A nanobody against a Desertihabitans single-stranded DNA-binding protein

The starting design is a nanobody that sits across several strands of the Desertihabitans single-stranded DNA-binding protein and reaches into the neighbouring loops. The structures are models, and every effect on binding comes from a calculation, not an experiment.

Target: MVHPDAVAPGRGRREDRAVDAFVTMNGWVGTDVQAYDGPSAFATFRLGATPRFRRNGDWVDGPTNWISVRCYRSLAENVAGSVRKGEPVVVTGRLRTSSWTDQSGETRDRLVLEASVVGHDLSLGTTTFRRTEKSVPEEVSEDEREAMISSMEQRQAAEVTAVAG

Starting nanobody: QVKLQESGGGLVQPGESLTLSCAVSVRFLDIVIMGWYRQAPGKQREMVASIIGDRYLNYLDSVKGRFTVSRDNTKNTVKLQMNSLKPEDTAIYYCNAIGDPDFEIYSYWGQGTQVTVSS

Co-folded model of the target and the binder:
């Protein structure tokens, strides 16, 4: 668990580099996996975790922690074909804040978990693995990897760099 | 209802440039993917460029190096800079946005803007 000491510091200037909050979260799939099957594959589901507390010798459930998980590209396709509502999973990825303005004109914020890895939690069950049969990417080079991942190039500009196929 | 409004299309000569812009008129949805598609007469609609969040970009091979997609992080707007236009780029260009509320994915399309490159 990452607890970033969420003190909202004043905005530093020159050395204020982006810092990813990388986390691992266990839970279960709380919704069907929603998938967008386009050239930019995208899938999402709700991950739920219900903590338990010991009270008077008994275990009692606390409130469920919910977070939306976002999967992109080949991970999105594999998750959509592999993970179903109710299944136990482990998700590793980045916490990101998504912001928008709602119908009433108020700014809304939501933490989302941008997944880099999603796997079944085998402490709770078994699964059958099948390797993706797609051809090995012929040209996923260092250059393409850098273009696909927002490296630390100028925090606010380079996110739109073209991705080499 | 969410509307996408494209602008910037027109008639140009080969080698010239255009900038397409698209804005979402209502902003109560968390928009994850924005992008551009095109459809020439008699052909299927094809993805030209897309941006996921503010970082992952995809391009149609035939436009790579000539077209650049960008998204304003503080607004739900997306732009397509089209350089070195060719007659085969002639098409209706459509803006697309994918929203990700907690339970459902929504897909929204603009009305389209014509880009014509004379030969």
């Amino acid at each position: 668990m990452v607890h970033p000491d969420a003190v909202a510091p004043g905005r530093g200037r020159r050395e204020d580099r982006a810092v990813d909050a990388f986390v691992t979260m266990n839970g279960w799939v709380g919704t069907d996996v929603q998938a967008y099957d386009g050239p930019s594959a995208f899938a999402t589901f709700r991950l739920g975790a219900t903590p338990r507390f010991r009270r008077n010798g008994d275990w009692v459930d606390g409130p469920t922690n919910w977070i939306s998980v976002r999967c992109y590209r080949s991970l999105a396709e594999n998750v959509a074909g592999s993970v179903r509502k109710g299944e136990p999973v482990v998700v590793t990825g980045r916490l990101r804040t998504s912001s928008w303005t709602d119908q009433s004109g108020e700014t809304r914020d939501r933490l989302v978990l941008e997944a880099s890895v999603v796997g079944h939690d085998l402490s709770l069950g078994t699964t059958t693995f099948r390797r993706t049969e797609k051809s090995v990417p012929e040209e996923v080079s260092e250059d393409e990897r850098e273009a696909m991942i927002s490296s630390m190039e100028q925090r606010q500009a380079a996110e739109v760099t073209a991705v080499a196929g | 209802q969410v509307k996408l409004q494209e602008s910037g299309g027109g008639l140009v000569q080969p080698g010239e440039s255009l900038t397409l812009s698209c804005a979402v008129s209502v902003r109560f949805l968390d928009i994850v993917i924005m992008g551009w598609y095109r459809q020439a007469p008699g052909k299927q609609r094809e993805m030209v460029a897309s941006i996921i969040g503010d970082r992952y970009l995809n391009y149609l091979d035939s436009v790579k190096g000539r077209f650049t997609v960008s998204r304003d992080n503080t607004k739900n707007t997306v732009k397509l800079q089209m350089n070195s236009l060719k007659p085969e780029d002639t098409a209706i260009y459509y803006c697309n946005a994918i929203g990700d509320p907690d339970f459902e994915i929504y897909s929204y399309w603009g009305q389209g803007t014509q880009v014509t490159v004379s030969s």

Numbering runs sequentially along each chain, not by an antibody scheme. The binder's D30 in CDR1 and D100 in CDR3 both form salt bridges with the target's R70. Its V32, I33, I98 and I105 cover the target's Y36 and F42 between them, while CDR2 lies along the target's S40, Y72 and R73. Each mutant is made from the template, the best design so far, and all replacements are in the binder.

We begin with D30Y and D102M. Besides pairing with R70, D30 hydrogen-bonds to the target's S98 and rests against its W100; D102 in CDR3 has no lasting contact. The mutant's predicted hold on the target is far weaker, and it cannot be placed with confidence. Trading a small acid for a bulky ring beside an arginine may be responsible, though D102M could contribute.

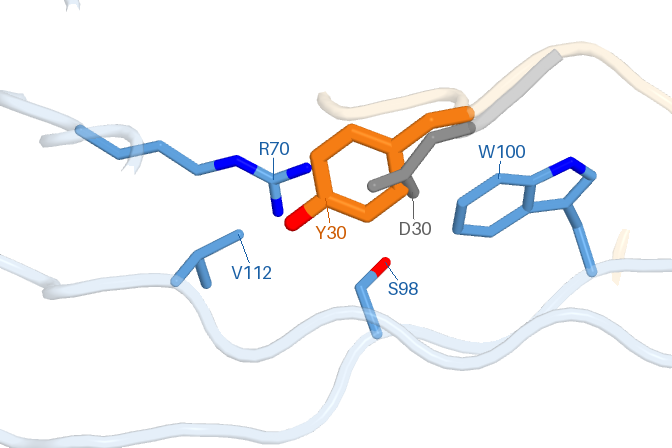
D30Y, laid onto the earlier pose near the target's R70, S98 and W100, with the old side chain gray, the new one orange and target residues blue. Here and below, any dashes link polar atoms that lie close in one sampled model; the text follows the consensus of the predictions, so the two can differ.

Next come I52L and N96Y. I52 in CDR2 lies against the target's S40 and Y72, and N96 in CDR3 grazes its Y36. The pair leaves the predicted hold tighter, and this becomes the template. L52 keeps the same partners, and Y96 only brushes Y36 and S40. The pose shifts, bringing the binder's L29 against the target's S99 and breaking a backbone hydrogen bond from F28 to the target's T101. Leucine may fit its niche better, but the contacts do not settle it.

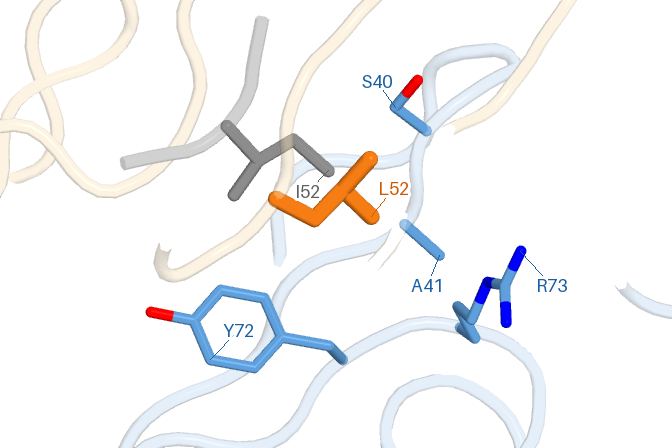
I52L beside the target's S40, Y72 and R73.

R27W, D30N, I33Y and I98V go in together. In CDR1, R27 skims the target's T101, D30 pairs with its R70 and R110, and I33 touches its Y36 and S40; I98 also meets Y36. The computed effect on binding is strongly unfavorable, with no reliable pose. Asparagine cannot form salt bridges and the new rings may crowd the interface, but no single cause is isolated.

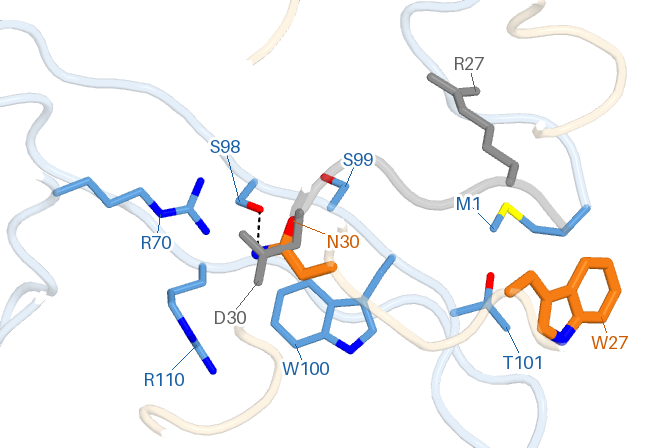
D30N and R27W near the target's R70, S98, T101 and R110.

Another mutant combines S50G, L52F and G53Q in CDR2 with F103H in CDR3. S50 hydrogen-bonds to the target's S40, L52 leans on its S40 and Y72, G53 just reaches Y72, and F103 lies against its R46. In the model this seems to hurt binding badly, leaving the placement uncertain. Losing a hydroxyl while adding bulk near Y72 could spoil the fit of CDR2.

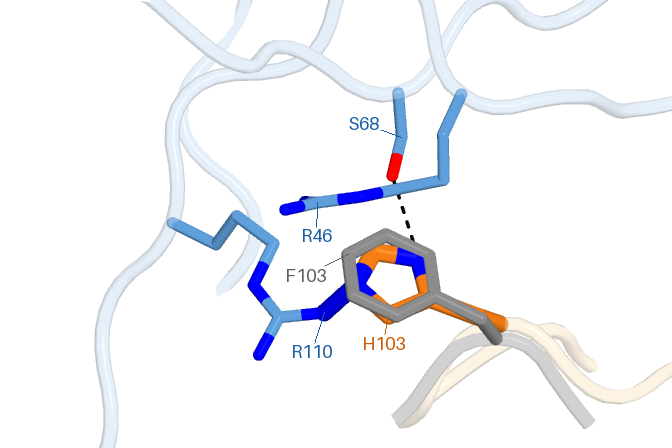
F103H near the target's R46, S68 and R110.

D100F and F103Y both alter CDR3. D100 touches the target's F42 and pairs with its R70 and R110, and F103 still rests on R46. This mutant is predicted to be a far worse binder than the template, and no dependable complex emerges. Removing an acid from between arginines is a likelier cause than the added hydroxyl at 103.

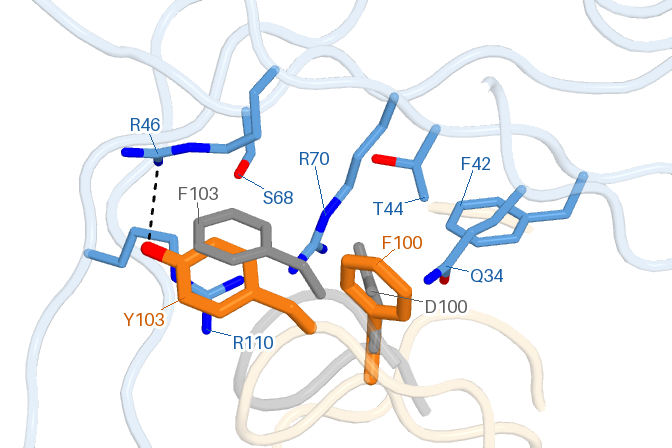
D100F and F103Y near the target's F42, R46, R70 and R110.

Y56T and N58S shorten side chains in CDR2. Y56 lies against the target's Y72 and R73, and N58 hydrogen-bonds to its S40 and the backbone of P39. The modelled hold is weaker. In a shifted pose, T56 makes a backbone hydrogen bond with R73 and S58 hardly reaches S40, while the binder's I33 slides from Y36 and S40 to F42. The shorter residues probably grip these target loops less well.

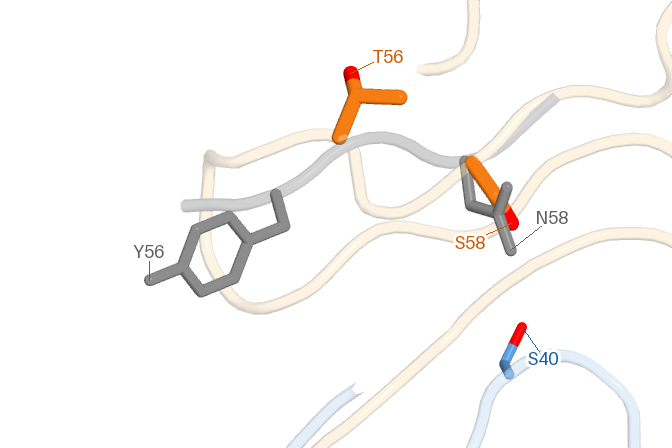
Y56T and N58S near the target's S40, with the old binder laid onto the new pose.

Now take L29Y, D30L and I98F. L29 contacts the target's S99 and shares a backbone hydrogen bond with it, D30 engages its R70, R110 and S98, and I98 meets its Y36. These leave the predicted hold far looser, without a credible pose. Leucine offers the polar partners of D30 no charge or side-chain hydrogen bond, and either new ring may be too large.

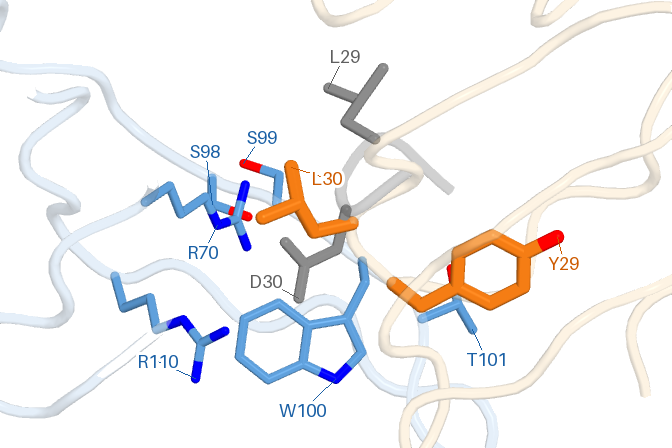
D30L and L29Y, laid onto the earlier pose near the target's R70, S98, S99 and R110.

I98V, P101A and F103G all trim CDR3, where the old residues touch the target's Y36, W100 and R46, respectively. The computed effect on binding is favorable, and the template takes on all three. V98 stays on Y36, A101 lets go of W100, and G103 faintly contacts the target's Q34 and T44. As the pose moves, the binder's D100 gives up R110 and nestles against R70. A slimmer, more flexible loop may seat more easily.

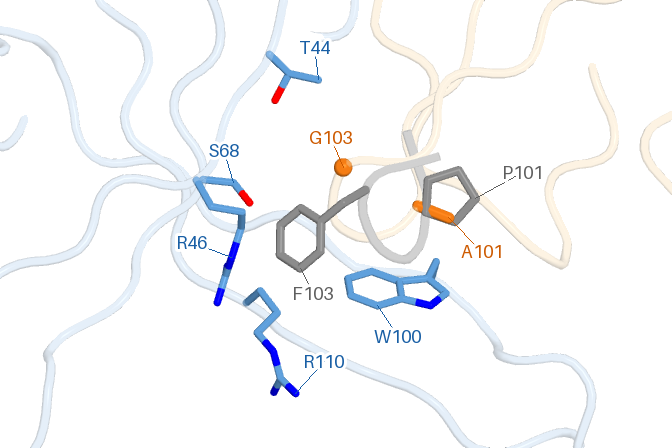
F103G and P101A near the target's T44, R46 and W100.

The next mutant carries V32Q, L57D and D102Y. V32 sits among the target's F42, R70 and Y72, L57 in CDR2 has no regular partner, and D102 now forms a salt bridge with the target's R46. The set looks roughly neutral for predicted binding, so the template stands. Q32 keeps F42 and R70 and hydrogen-bonds to Y72, D57 stays clear, and Y102 leans on the target's R110. These contacts may offset the lost salt bridge.

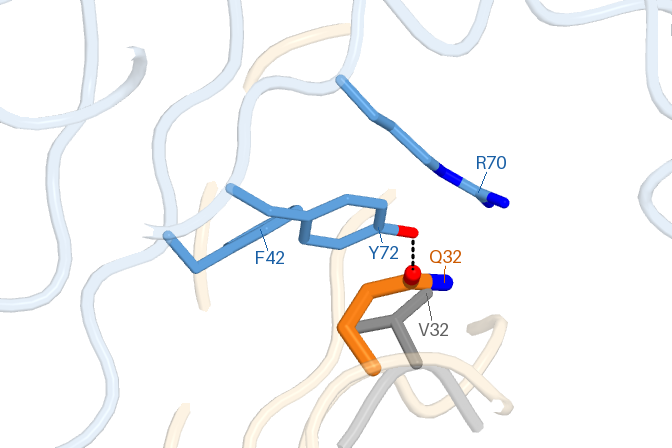
V32Q among the target's F42, R70 and Y72.

R55G is paired with the reversion Y96N. R55 in CDR2 forms a salt bridge with the target's E114 but lies close to its positively charged R94, and Y96 hydrogen-bonds to its S40. The result is predicted to be a better binder and becomes the template. G55 makes no persistent contact, and N96 grazes Y36. The pose shifts so that the binder's D54 lies against the target's Y72 and pairs with its R73, while Y56 leaves Y72. Relief of charge repulsion, or the backbone freedom of glycine, may allow this rearrangement.

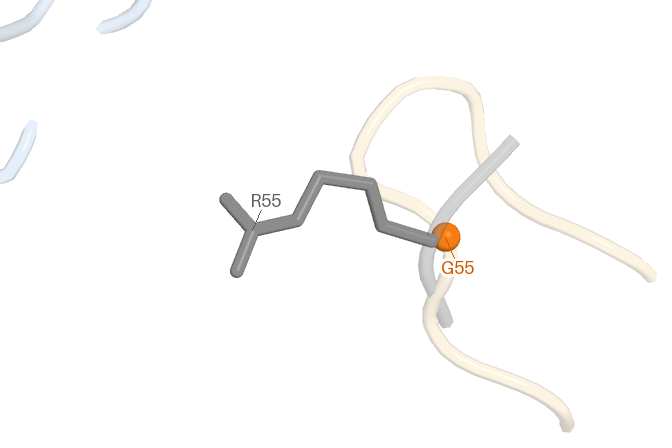
R55G, with the old binder laid onto the new pose and no target residue near enough to draw.

N58T, D100G, D102E and I105F follow. N58 hydrogen-bonds to the target's S40, D100 and D102 pair with its R70 and R110, respectively, and I105 in CDR3 fits against its Q34, A35, Y36, F42 and T44. The predicted hold is far weaker, and the binder finds no convincing placement. The acid at 100 is gone again, and phenylalanine may overfill the space at 105; either could explain it.

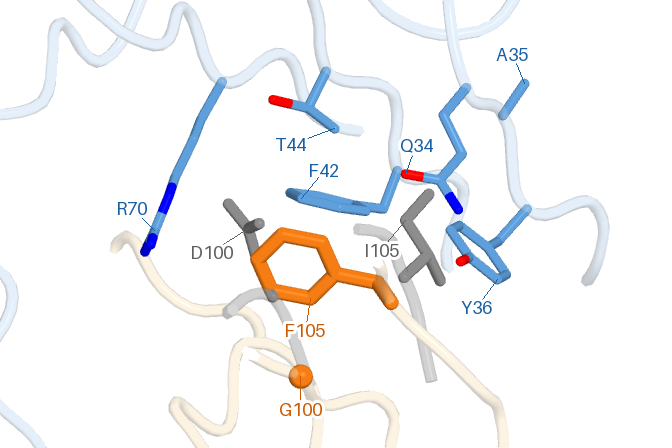
I105F and D100G near the target's Y36, F42, T44 and R70.

L52I, G55R and V98I restore starting residues. L52 touches the target's S40, Y72 and R73, G55 is free of the target, and V98 meets its Y36. The reversions leave the modelled hold far looser. I98 keeps Y36, but I52 misses R73, and R55 regains E114 along with its closeness to R94. The pose shifts and D54 loses both Y72 and R73, which points to the CDR2 replacements as the likely cause.

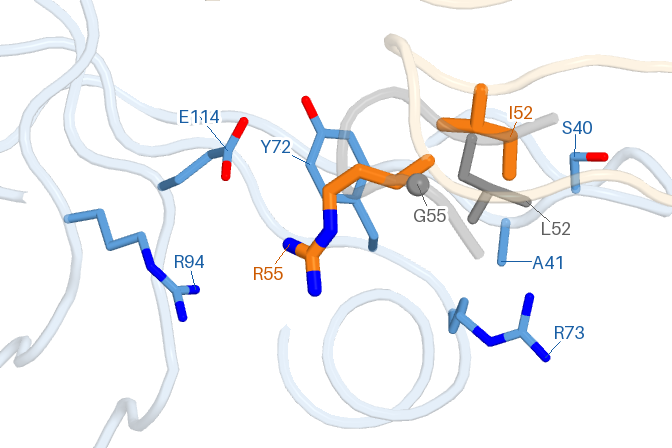
L52I and G55R near the target's Y72, R73, R94 and E114.

M34V in CDR1 and G99L in CDR3 replace residues that make no sustained contact with the target. The computed effect on binding is about nil, and neither is kept. The new side chains also stay off the target, and small gains and losses elsewhere apparently cancel.

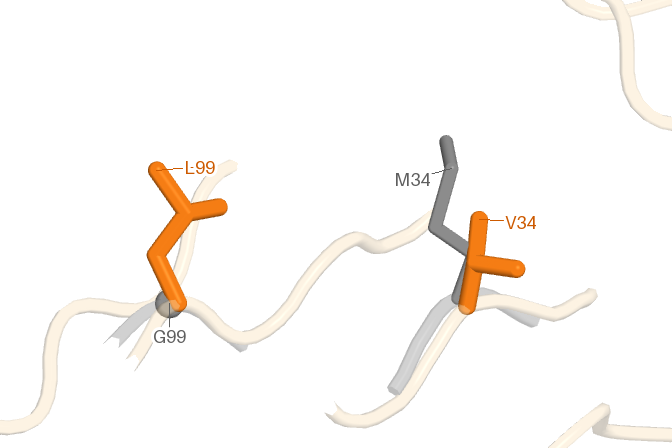
M34V and G99L, with no target residue near enough to draw.

R27L and D30T return us to CDR1. R27 brushes the target's Q103, while D30 pairs with its R70 and hydrogen-bonds to its S98. Predicted binding seems essentially unaffected, and the template is retained. L27 settles against the target's T101, and T30 touches R70 while hydrogen-bonding to S98 and the backbone of S99. So the charge at 30 is dispensable in this setting, perhaps because a compact hydroxyl-bearing residue can still engage that strand.

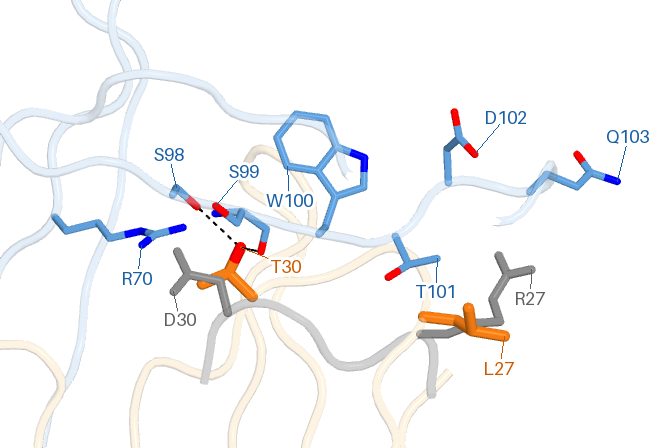
D30T and R27L near the target's R70, S98, S99 and T101.

V98I, G99L, D100E and S107P rework CDR3. V98 rests on the target's Y36, which S107 skims; G99 has no partner; and D100 lies against the target's F42 and R70, forming a salt bridge with the latter. This mutant is predicted to bind better and is the new template. I98 stays on Y36, and L99 and P107 remain off the target. E100 keeps the salt bridge and adds hydrogen bonds to the target's T44 and S68, plus a backbone one to R70. In the shifted pose, the binder's G103 backbone also bonds to S68, and its framework Y37 to Y36. The longer reach of glutamate is the most plausible explanation, although it is not tested alone.

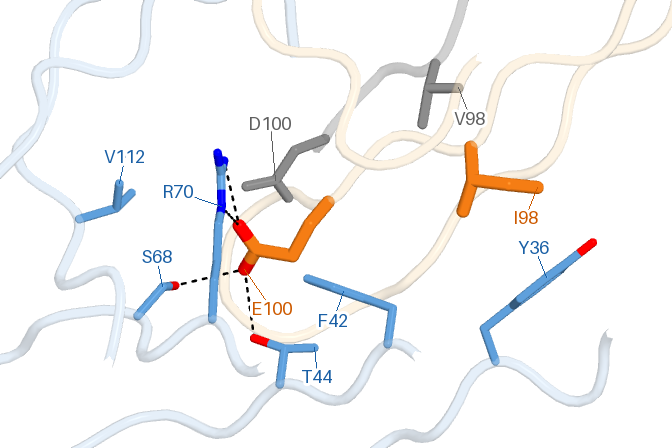
D100E and V98I near the target's Y36, T44, S68 and R70.

F28L comes with the reversion P107S. F28 in CDR1 lightly touches the target's M1, S99 and T101, and P107 makes no lasting contact. The predicted hold is stronger, and both replacements are kept. Neither new residue engages the target, but the binder's L99, A101 and Y106 now gather against the target's W100, while D30 loses its hydrogen bond to S98. The gain is presumably indirect, from the loops settling around the tryptophan.

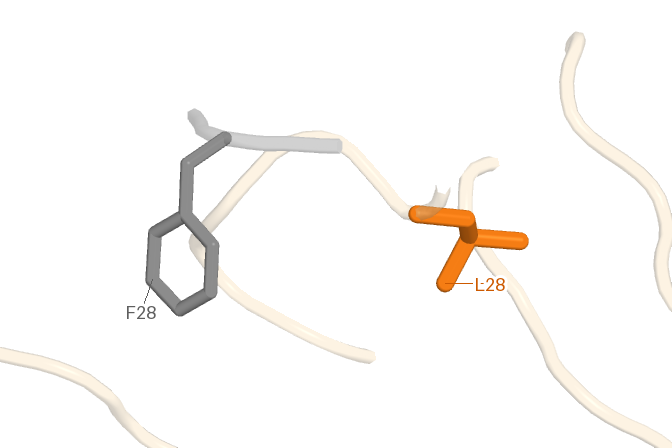
F28L, with the old binder laid onto the new pose and no target residue near enough to draw.

That mutant is the best of the run, with a confidently modelled interface and far better predicted binding than the start. It differs from the start by F28L, I52L, R55G, G99L, D100E, P101A and F103G.

Final nanobody: QVKLQESGGGLVQPGESLTLSCAVSVRLLDIVIMGWYRQAPGKQREMVASILGDGYLNYLDSVKGRFTVSRDNTKNTVKLQMNSLKPEDTAIYYCNAILEADGEIYSYWGQGTQVTVSS

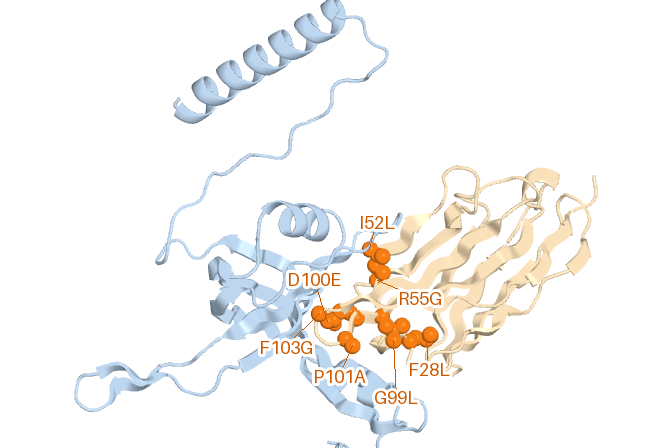
The final complex, with the target pale blue, the binder pale orange and side chains that differ from the start as orange spheres.

For this target, the predictions favor an acid at binder position 100, probably best a glutamate, to meet the target's R70, T44 and S68. They favor aliphatic side chains at 32, 33, 98 and 105 over the target's Y36 and F42, small residues at 101 and 103, and nonpolar cover for its W100 from 99, 101 and 106. In CDR2, the favored arrangement has L52 and D54 against the target's Y72 and R73, glycine at 55, Y56 beside R73, and S50 bonding to S40. Position 30 accepts aspartate or threonine, and the salt bridges from 102 appear replaceable.

The predictions argue against losing the acid at 100, putting arginine at 55 near the target's R94, shortening 56 and 58 together, or introducing aromatic rings at 30, 33, 52, 98 or 105. These warnings all come from combined replacements, so each is provisional for any one position.